Interviewer: The target is a plasmid stability protein-like protein from Rickettsiaceae: MKYLLDTNVVSEIQKKKSNSQVAAWFSIIHSSQLYLSCITIGEIRKGISKLAKKDKIASLKLEKWLERIIIDYNERILNIDKEICEEWGELMSIDSTNAIDALIAAQAKQSNMILVTRNIKHYNMFNIKIFDPFN

The starting design is an 87-residue minibinder: SLPEELQEMEANGELTPLQMDQVVSLISNGLDKGPNDKELKDIKIIVQVLGNFLKRNEDKKDDSYYELEEAYKEETKAIKEYEKSKQ

Predicted structure:
């Protein structure tokens, strides 16, 4: 069983005190089952860059955390290739409201992974496997 | 059970520093709610998993190791204080 984590789930596990249900779930899932989208890396970098303008010390802590994420996940960070792009086009024909959500859904669908997210209704129309670890 | 699953994963070397961050969160949250005797026993097992993880990784002392070591000391102290408050 393989899981693709969305950015909100990754942000939750970065917190010093995480939601208890998320913490219980994440603590026992074997690391080889956990995958990230390369889009998530970009979203985290965006947050670091914004924080650096306000609090340089805090941004450096997030920088070290991101480095650890990239090292630990390594090849389990999904890239976007032409097969993902073809699936993305199919999903956008169903709902083009949020192109990034459709792209993450395409990654989950092509890799036959469970998308782990709090935002189930952002993905319901794409006929993919979804799990909300907050409930 | 969660304590048994964590023990097994640690014994097999399957836990990562990122998972251990969540283990620390579970210990801290469990103590904050005022655990009963069974829950406290489970928390103590989970703290031992953290201690065993640190022992397994003591030759690779990076920033995450030291952060987890600090958490281990803090949670061990918190358990002792909780037990004293029950006397």

Where do they meet?

Designer: Every structure and effect on binding here is a computational prediction, not a measurement. On binder helix 2, Leu18 rests against target Phe26, Ile69 and Asp72, while binder Gln19, Gln22, Ser25 and Asn29 hydrogen-bond to the target's backbone. Binder helix 1 covers target Ile28, and helix 4 reaches target Lys64 and Arg68.

Interviewer: With that design as the parent, is binding enhanced in the Leu15Glu/Ser28Glu mutant?

Designer: No, predicted binding is greatly diminished. Binder Leu15 and Ser28 only graze target Ser27 and Lys17, respectively, yet the mutant has no reliable placement. Such light contacts don't explain the loss.

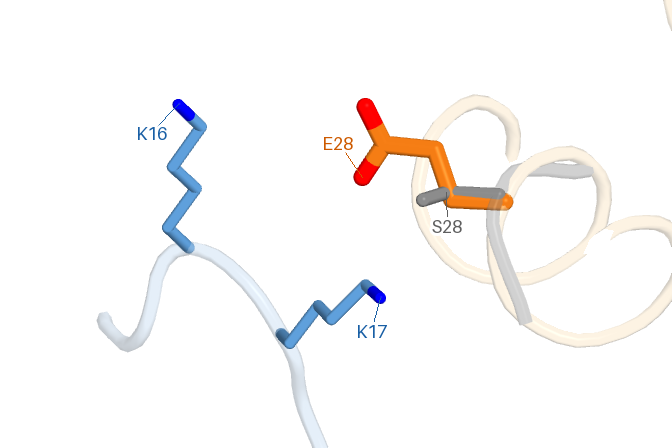
Ser28Glu is overlaid on the parent's pose near target Lys16 and Lys17, with the old side chain gray, the new orange and target residues blue. Each close-up shows one of several predicted models, with close polar atoms joined by dashes; the description keeps to bonds found in a majority of the models.

Interviewer: How does Leu18His/Asp21Glu alter the interaction?

Designer: The modelled interaction is much weaker, with no dependable arrangement. In the parent, Leu18 meets a largely hydrophobic patch and Asp21 forms a salt bridge with target Arg68. Polar histidine may suit that patch poorly, or the longer glutamate may misplace its charge.

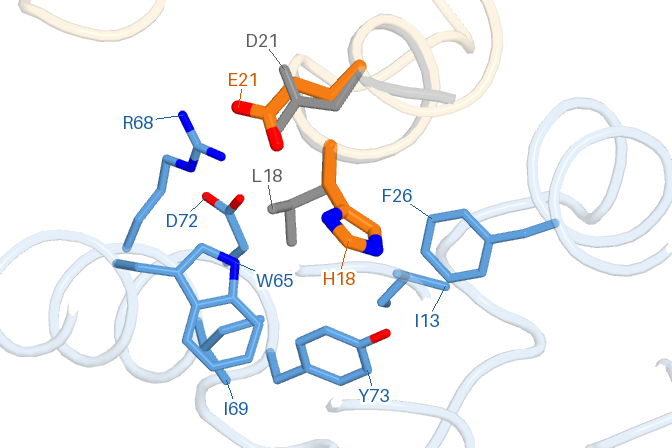
Leu18His/Asp21Glu is overlaid on the parent's pose near target Phe26, Arg68 and Ile69.

Interviewer: Help me understand how Leu18Phe/Ser28Asp affects recognition.

Designer: Predicted recognition suffers badly, and the binder's position becomes uncertain. Phenylalanine adds bulk near target Phe26 and aspartate adds charge near target Lys17, but their effects can't be separated here.

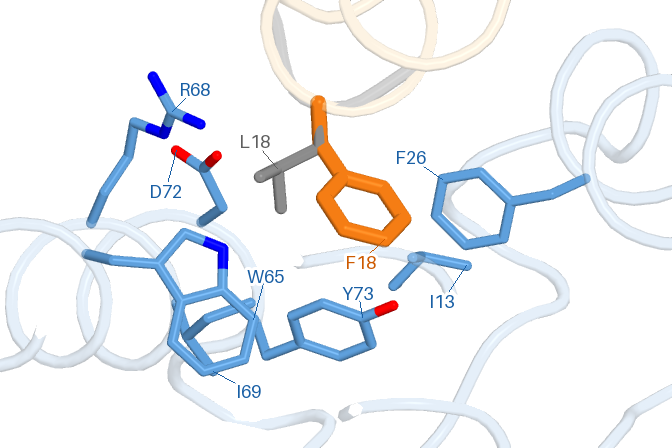
Leu18Phe is overlaid on the parent's pose near target Phe26, Trp65 and Ile69.

Interviewer: Does Met9Arg/Pro17Phe tighten or loosen the complex?

Designer: It tightens the modelled complex and becomes the parent. Like methionine, binder Arg9 lies against target His30, but it hydrogen-bonds to the backbone of target Ile28 instead of packing there. Binder Phe17 meets target Arg68, where proline had no steady contact, and that arginine's salt bridge shifts from binder Asp21 to Asp62. Aromatic rings pair well with arginine, though either substitution could be responsible.

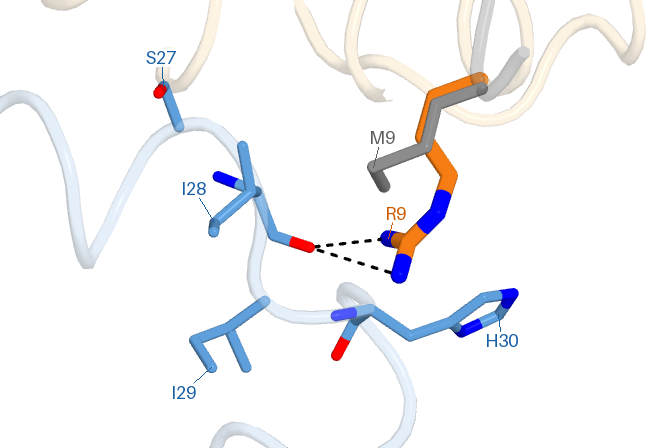
Met9Arg is shown beside target Ile28 and His30.

Interviewer: Is binding enhanced by Leu6Tyr/Gln22Ile?

Designer: No, it is predicted to fall sharply, leaving no trustworthy pose. Binder Leu6 sits against target Ser27 and Ile28, where tyrosine may be too large. Binder Gln22 hydrogen-bonds to target Ser18 and the Ile13 backbone, and branched isoleucine might crowd that spot.

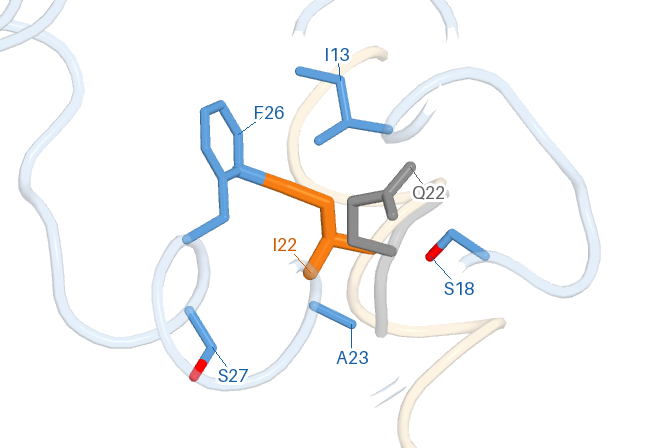
Gln22Ile is shown among target Ile13, Ser18 and Phe26.

Interviewer: How does Gln19Asn/Asp63Ala change the interaction?

Designer: The computed interaction is severely diminished, with no clear docking. Shorter asparagine may miss the backbone of target Phe26 and Ile29, which binder Gln19 reaches. Alanine also cannot keep binder Asp63's salt bridge to target Lys64.

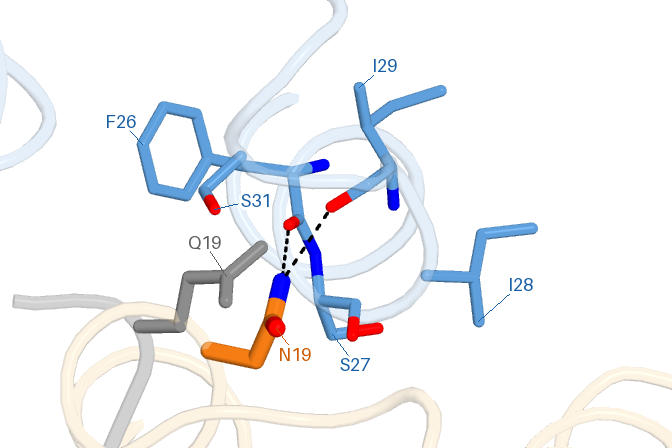
Gln19Asn is shown beside target Phe26, Ser27 and Ile29.

Interviewer: What does Gln22Phe/Ser25Glu do to recognition?

Designer: It suffers greatly in the prediction, and no convincing complex emerges. Both original side chains hydrogen-bond to the target's backbone, at Ile13 and Ser18 respectively, so larger replacements plausibly lack room.

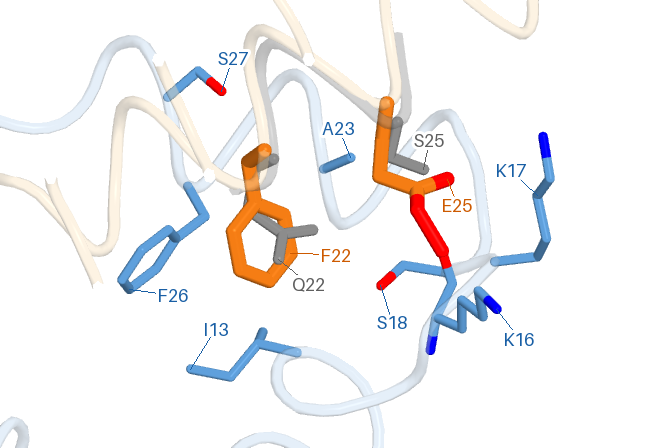
Gln22Phe/Ser25Glu is shown among target Ile13, Ser18 and Phe26.

Interviewer: On the present parent, does Leu18Phe/Ser28Asp tighten or loosen the complex?

Designer: It again loosens the modelled complex greatly, leaving the pose unresolved. Binder Leu18 still occupies its patch in this parent, and Ser28 now hydrogen-bonds to target Lys17. Disturbing either could be the cause.

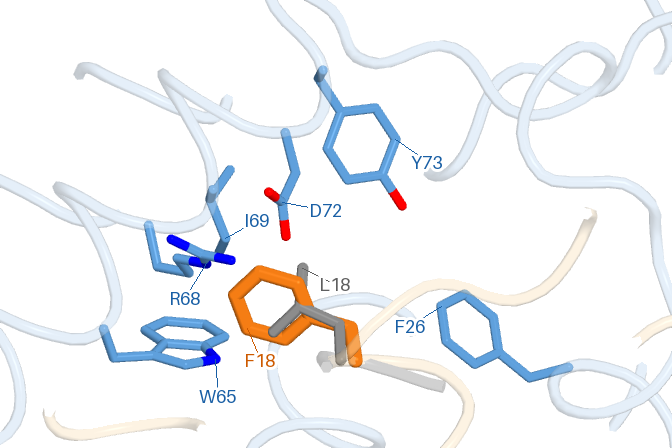
Leu18Phe is shown near target Phe26, Arg68 and Ile69.

Interviewer: Does Leu2Phe/Ser64Tyr enhance binding?

Designer: No, predicted binding is diminished. Binder Phe2 touches target Ala24 as well as Ile28, while binder Tyr64 only skims target Trp65 and Arg68. Binder Asn29 loses its hydrogen bond to target Ser20, which may outweigh the added packing.

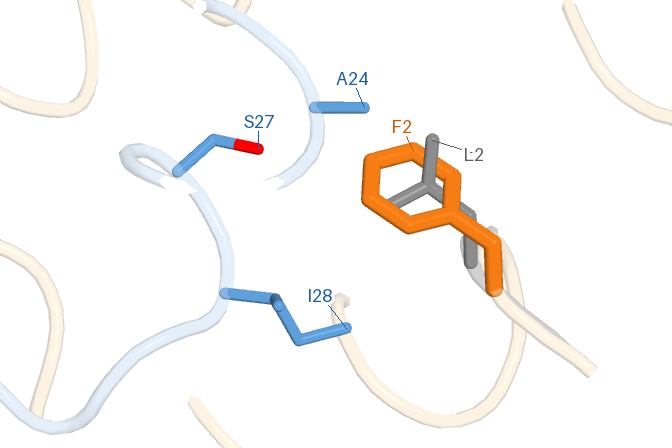
Leu2Phe is shown beside target Ala24 and Ile28.

Interviewer: How does the Gln22Ala substitution alter the interaction?

Designer: The predicted interaction is enhanced, and this mutant becomes the parent. Alanine gives up glutamine's hydrogen bonds and nestles against target Ile13, Ala23 and Ser27. Binder Leu18 trades target Arg68 and Asp72 for Ile13, Trp65 and Tyr73, while binder Asp63 loses its salt bridge. A small side chain apparently lets the helix settle into the hydrophobic patch.

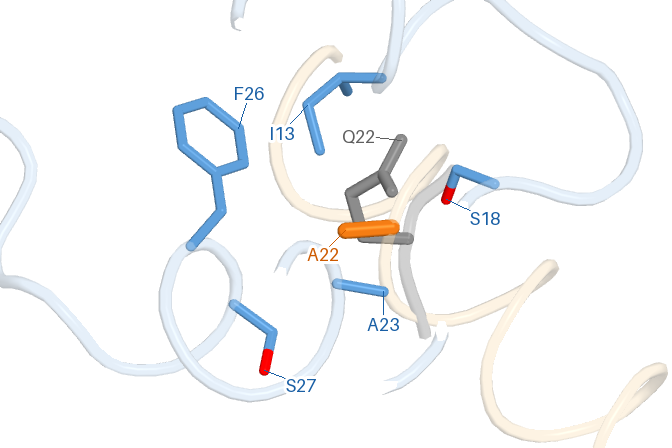
Gln22Ala is shown among target Ile13, Ala23 and Ser27.

Interviewer: How does recognition respond to Ala22Leu?

Designer: It is expected to suffer heavily, with no credible placement. The space alanine fills beside target Ile13 and Ala23 seems too tight for hydrophobic bulk, consistent with the isoleucine and phenylalanine mutants.

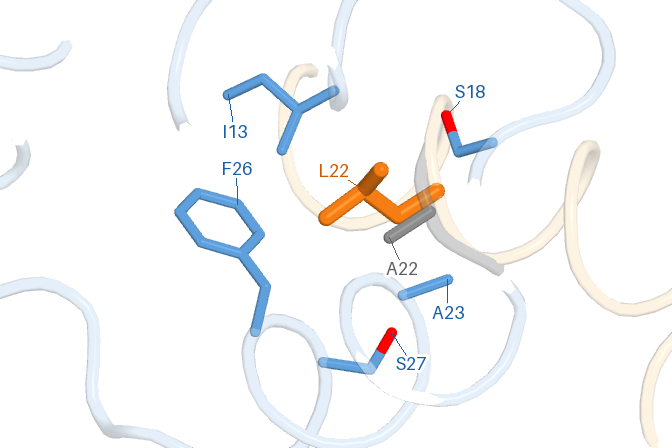
Ala22Leu is shown among target Ile13, Ala23 and Phe26.

Interviewer: Is the complex tighter or looser with Glu5Ile/Leu18Phe?

Designer: The modelled complex is tighter, so both substitutions enter the parent. Binder Ile5 touches target Ile28, as glutamate did. Binder Phe18 keeps leucine's target partners, Ile13, Phe26, Trp65, Ile69 and Tyr73, and also reaches Val10. The ring may fill this pocket better, though the pair doesn't isolate its effect.

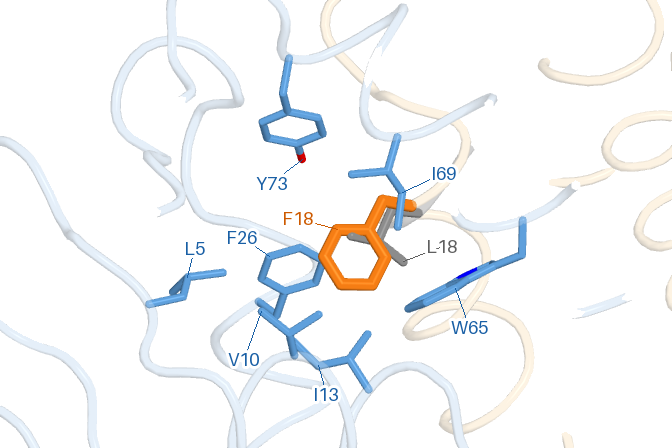
Leu18Phe is shown among target Val10, Phe26, Trp65 and Tyr73.

Interviewer: Is binding enhanced by Ser25Asn?

Designer: No, computed binding drops steeply. Binder Ser25 hydrogen-bonds to the backbone of target Lys16 and Ser18. Asparagine retains a bond to Ser18 but switches its backbone partner to target Lys15, and binder Thr16 and Ser28 lose packing contacts. This target loop seems to fit a small hydroxyl closely.

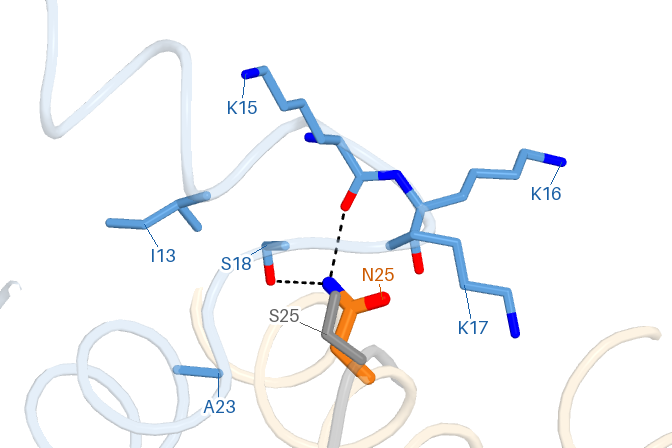
Ser25Asn is shown beside target Lys15, Lys16 and Ser18.

Interviewer: What happens to the interaction with Asn29His/Asp63Leu?

Designer: It is strongly diminished in the prediction. Binder Asn29 hydrogen-bonds to target Ser20 and the Ser18 backbone, whereas histidine merely leans on Ser20. Binder Leu63 still touches target Lys64, but binder Leu2 loses its contacts. The missing hydrogen bonds are a plausible, unproven cause.

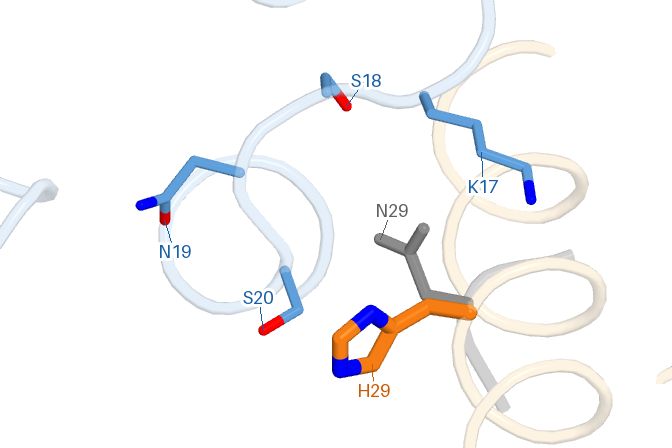
Asn29His is shown beside target Ser18 and Ser20.

Interviewer: Could you explain the effect of Leu6Asn/Phe17Asn on recognition?

Designer: Predicted recognition suffers severely, and no reliable pose remains. Binder Leu6 covers target Ser27 and Ile28, and binder Phe17 lies against target Arg68. Small, polar asparagines probably cannot replace that packing.

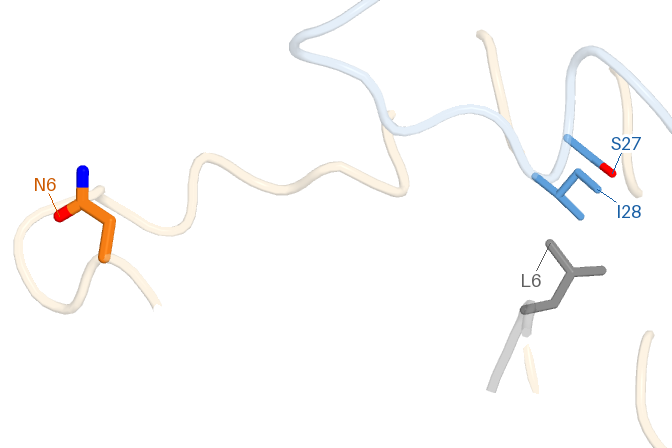
Leu6Asn is overlaid on the parent's pose beside target Ser27 and Ile28.

Interviewer: Does Phe18Leu tighten or loosen the complex?

Designer: It loosens the modelled complex. Leucine keeps the other pocket contacts but falls short of target Val10. This reversal isolates phenylalanine's benefit here, suggesting that its earlier losses reflect Ser28Asp or parents still carrying Gln22.

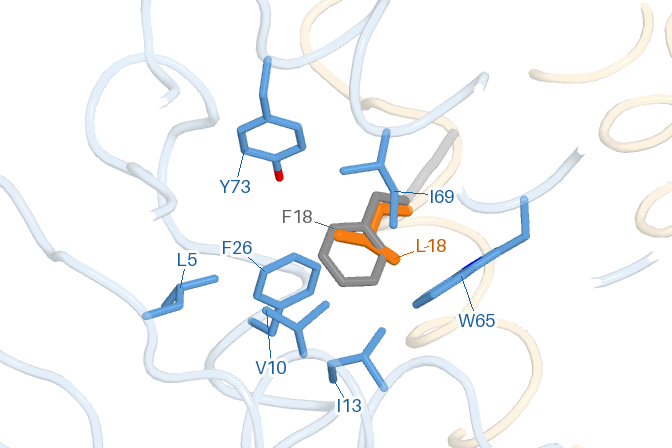
Phe18Leu is shown among target Val10, Ile13 and Phe26.

Interviewer: Does Leu2Phe alone enhance binding?

Designer: No, predicted binding is greatly diminished. Either side chain touches target Ala24 and Ile28, but binder Glu14 and Thr16 lose hydrogen bonds to target His30, Ser31 and Tyr73. Binder Phe18 also picks up target Arg68 and Asp72, so the added bulk may shift the binder.

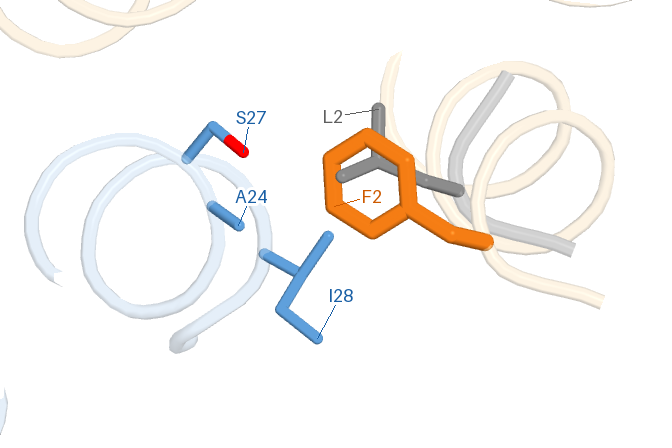
Leu2Phe is shown beside target Ala24, Ser27 and Ile28.

Interviewer: Which design comes out best?

Designer: The one carrying Glu5Ile/Met9Arg/Pro17Phe/Leu18Phe/Gln22Ala has a confidently modelled interface and is predicted to bind far better than the start: SLPEILQEREANGELTFFQMDAVVSLISNGLDKGPNDKELKDIKIIVQVLGNFLKRNEDKKDDSYYELEEAYKEETKAIKEYEKSKQ

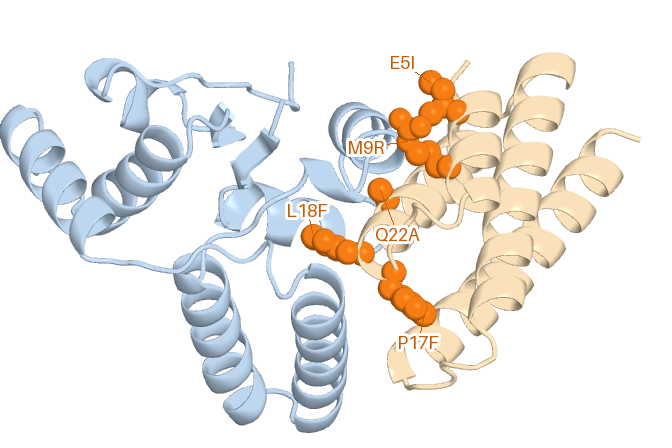
The final complex shows the target in pale blue and the binder in pale orange, with substituted side chains as orange spheres.

Interviewer: What does this target want from a binder?

Designer: The predictions favor a close-fitting helix 2, with phenylalanine at binder position 18 in the hydrophobic pocket reaching target Val10, small alanine at binder position 22, and serine at 25 bonding to the target's loop backbone.

Less directly, through paired substitutions, they favor binder Gln19 and Asn29 as hydrogen-bonding amides, binder Leu6 against target Ile28, binder Arg9 by target His30, and binder Phe17 against target Arg68.

They disfavor bulky hydrophobic residues at binder position 22, larger side chains at 25 and phenylalanine at 2. Acidic residues at 28 are suspect despite the nearby target lysine, although they never appear alone.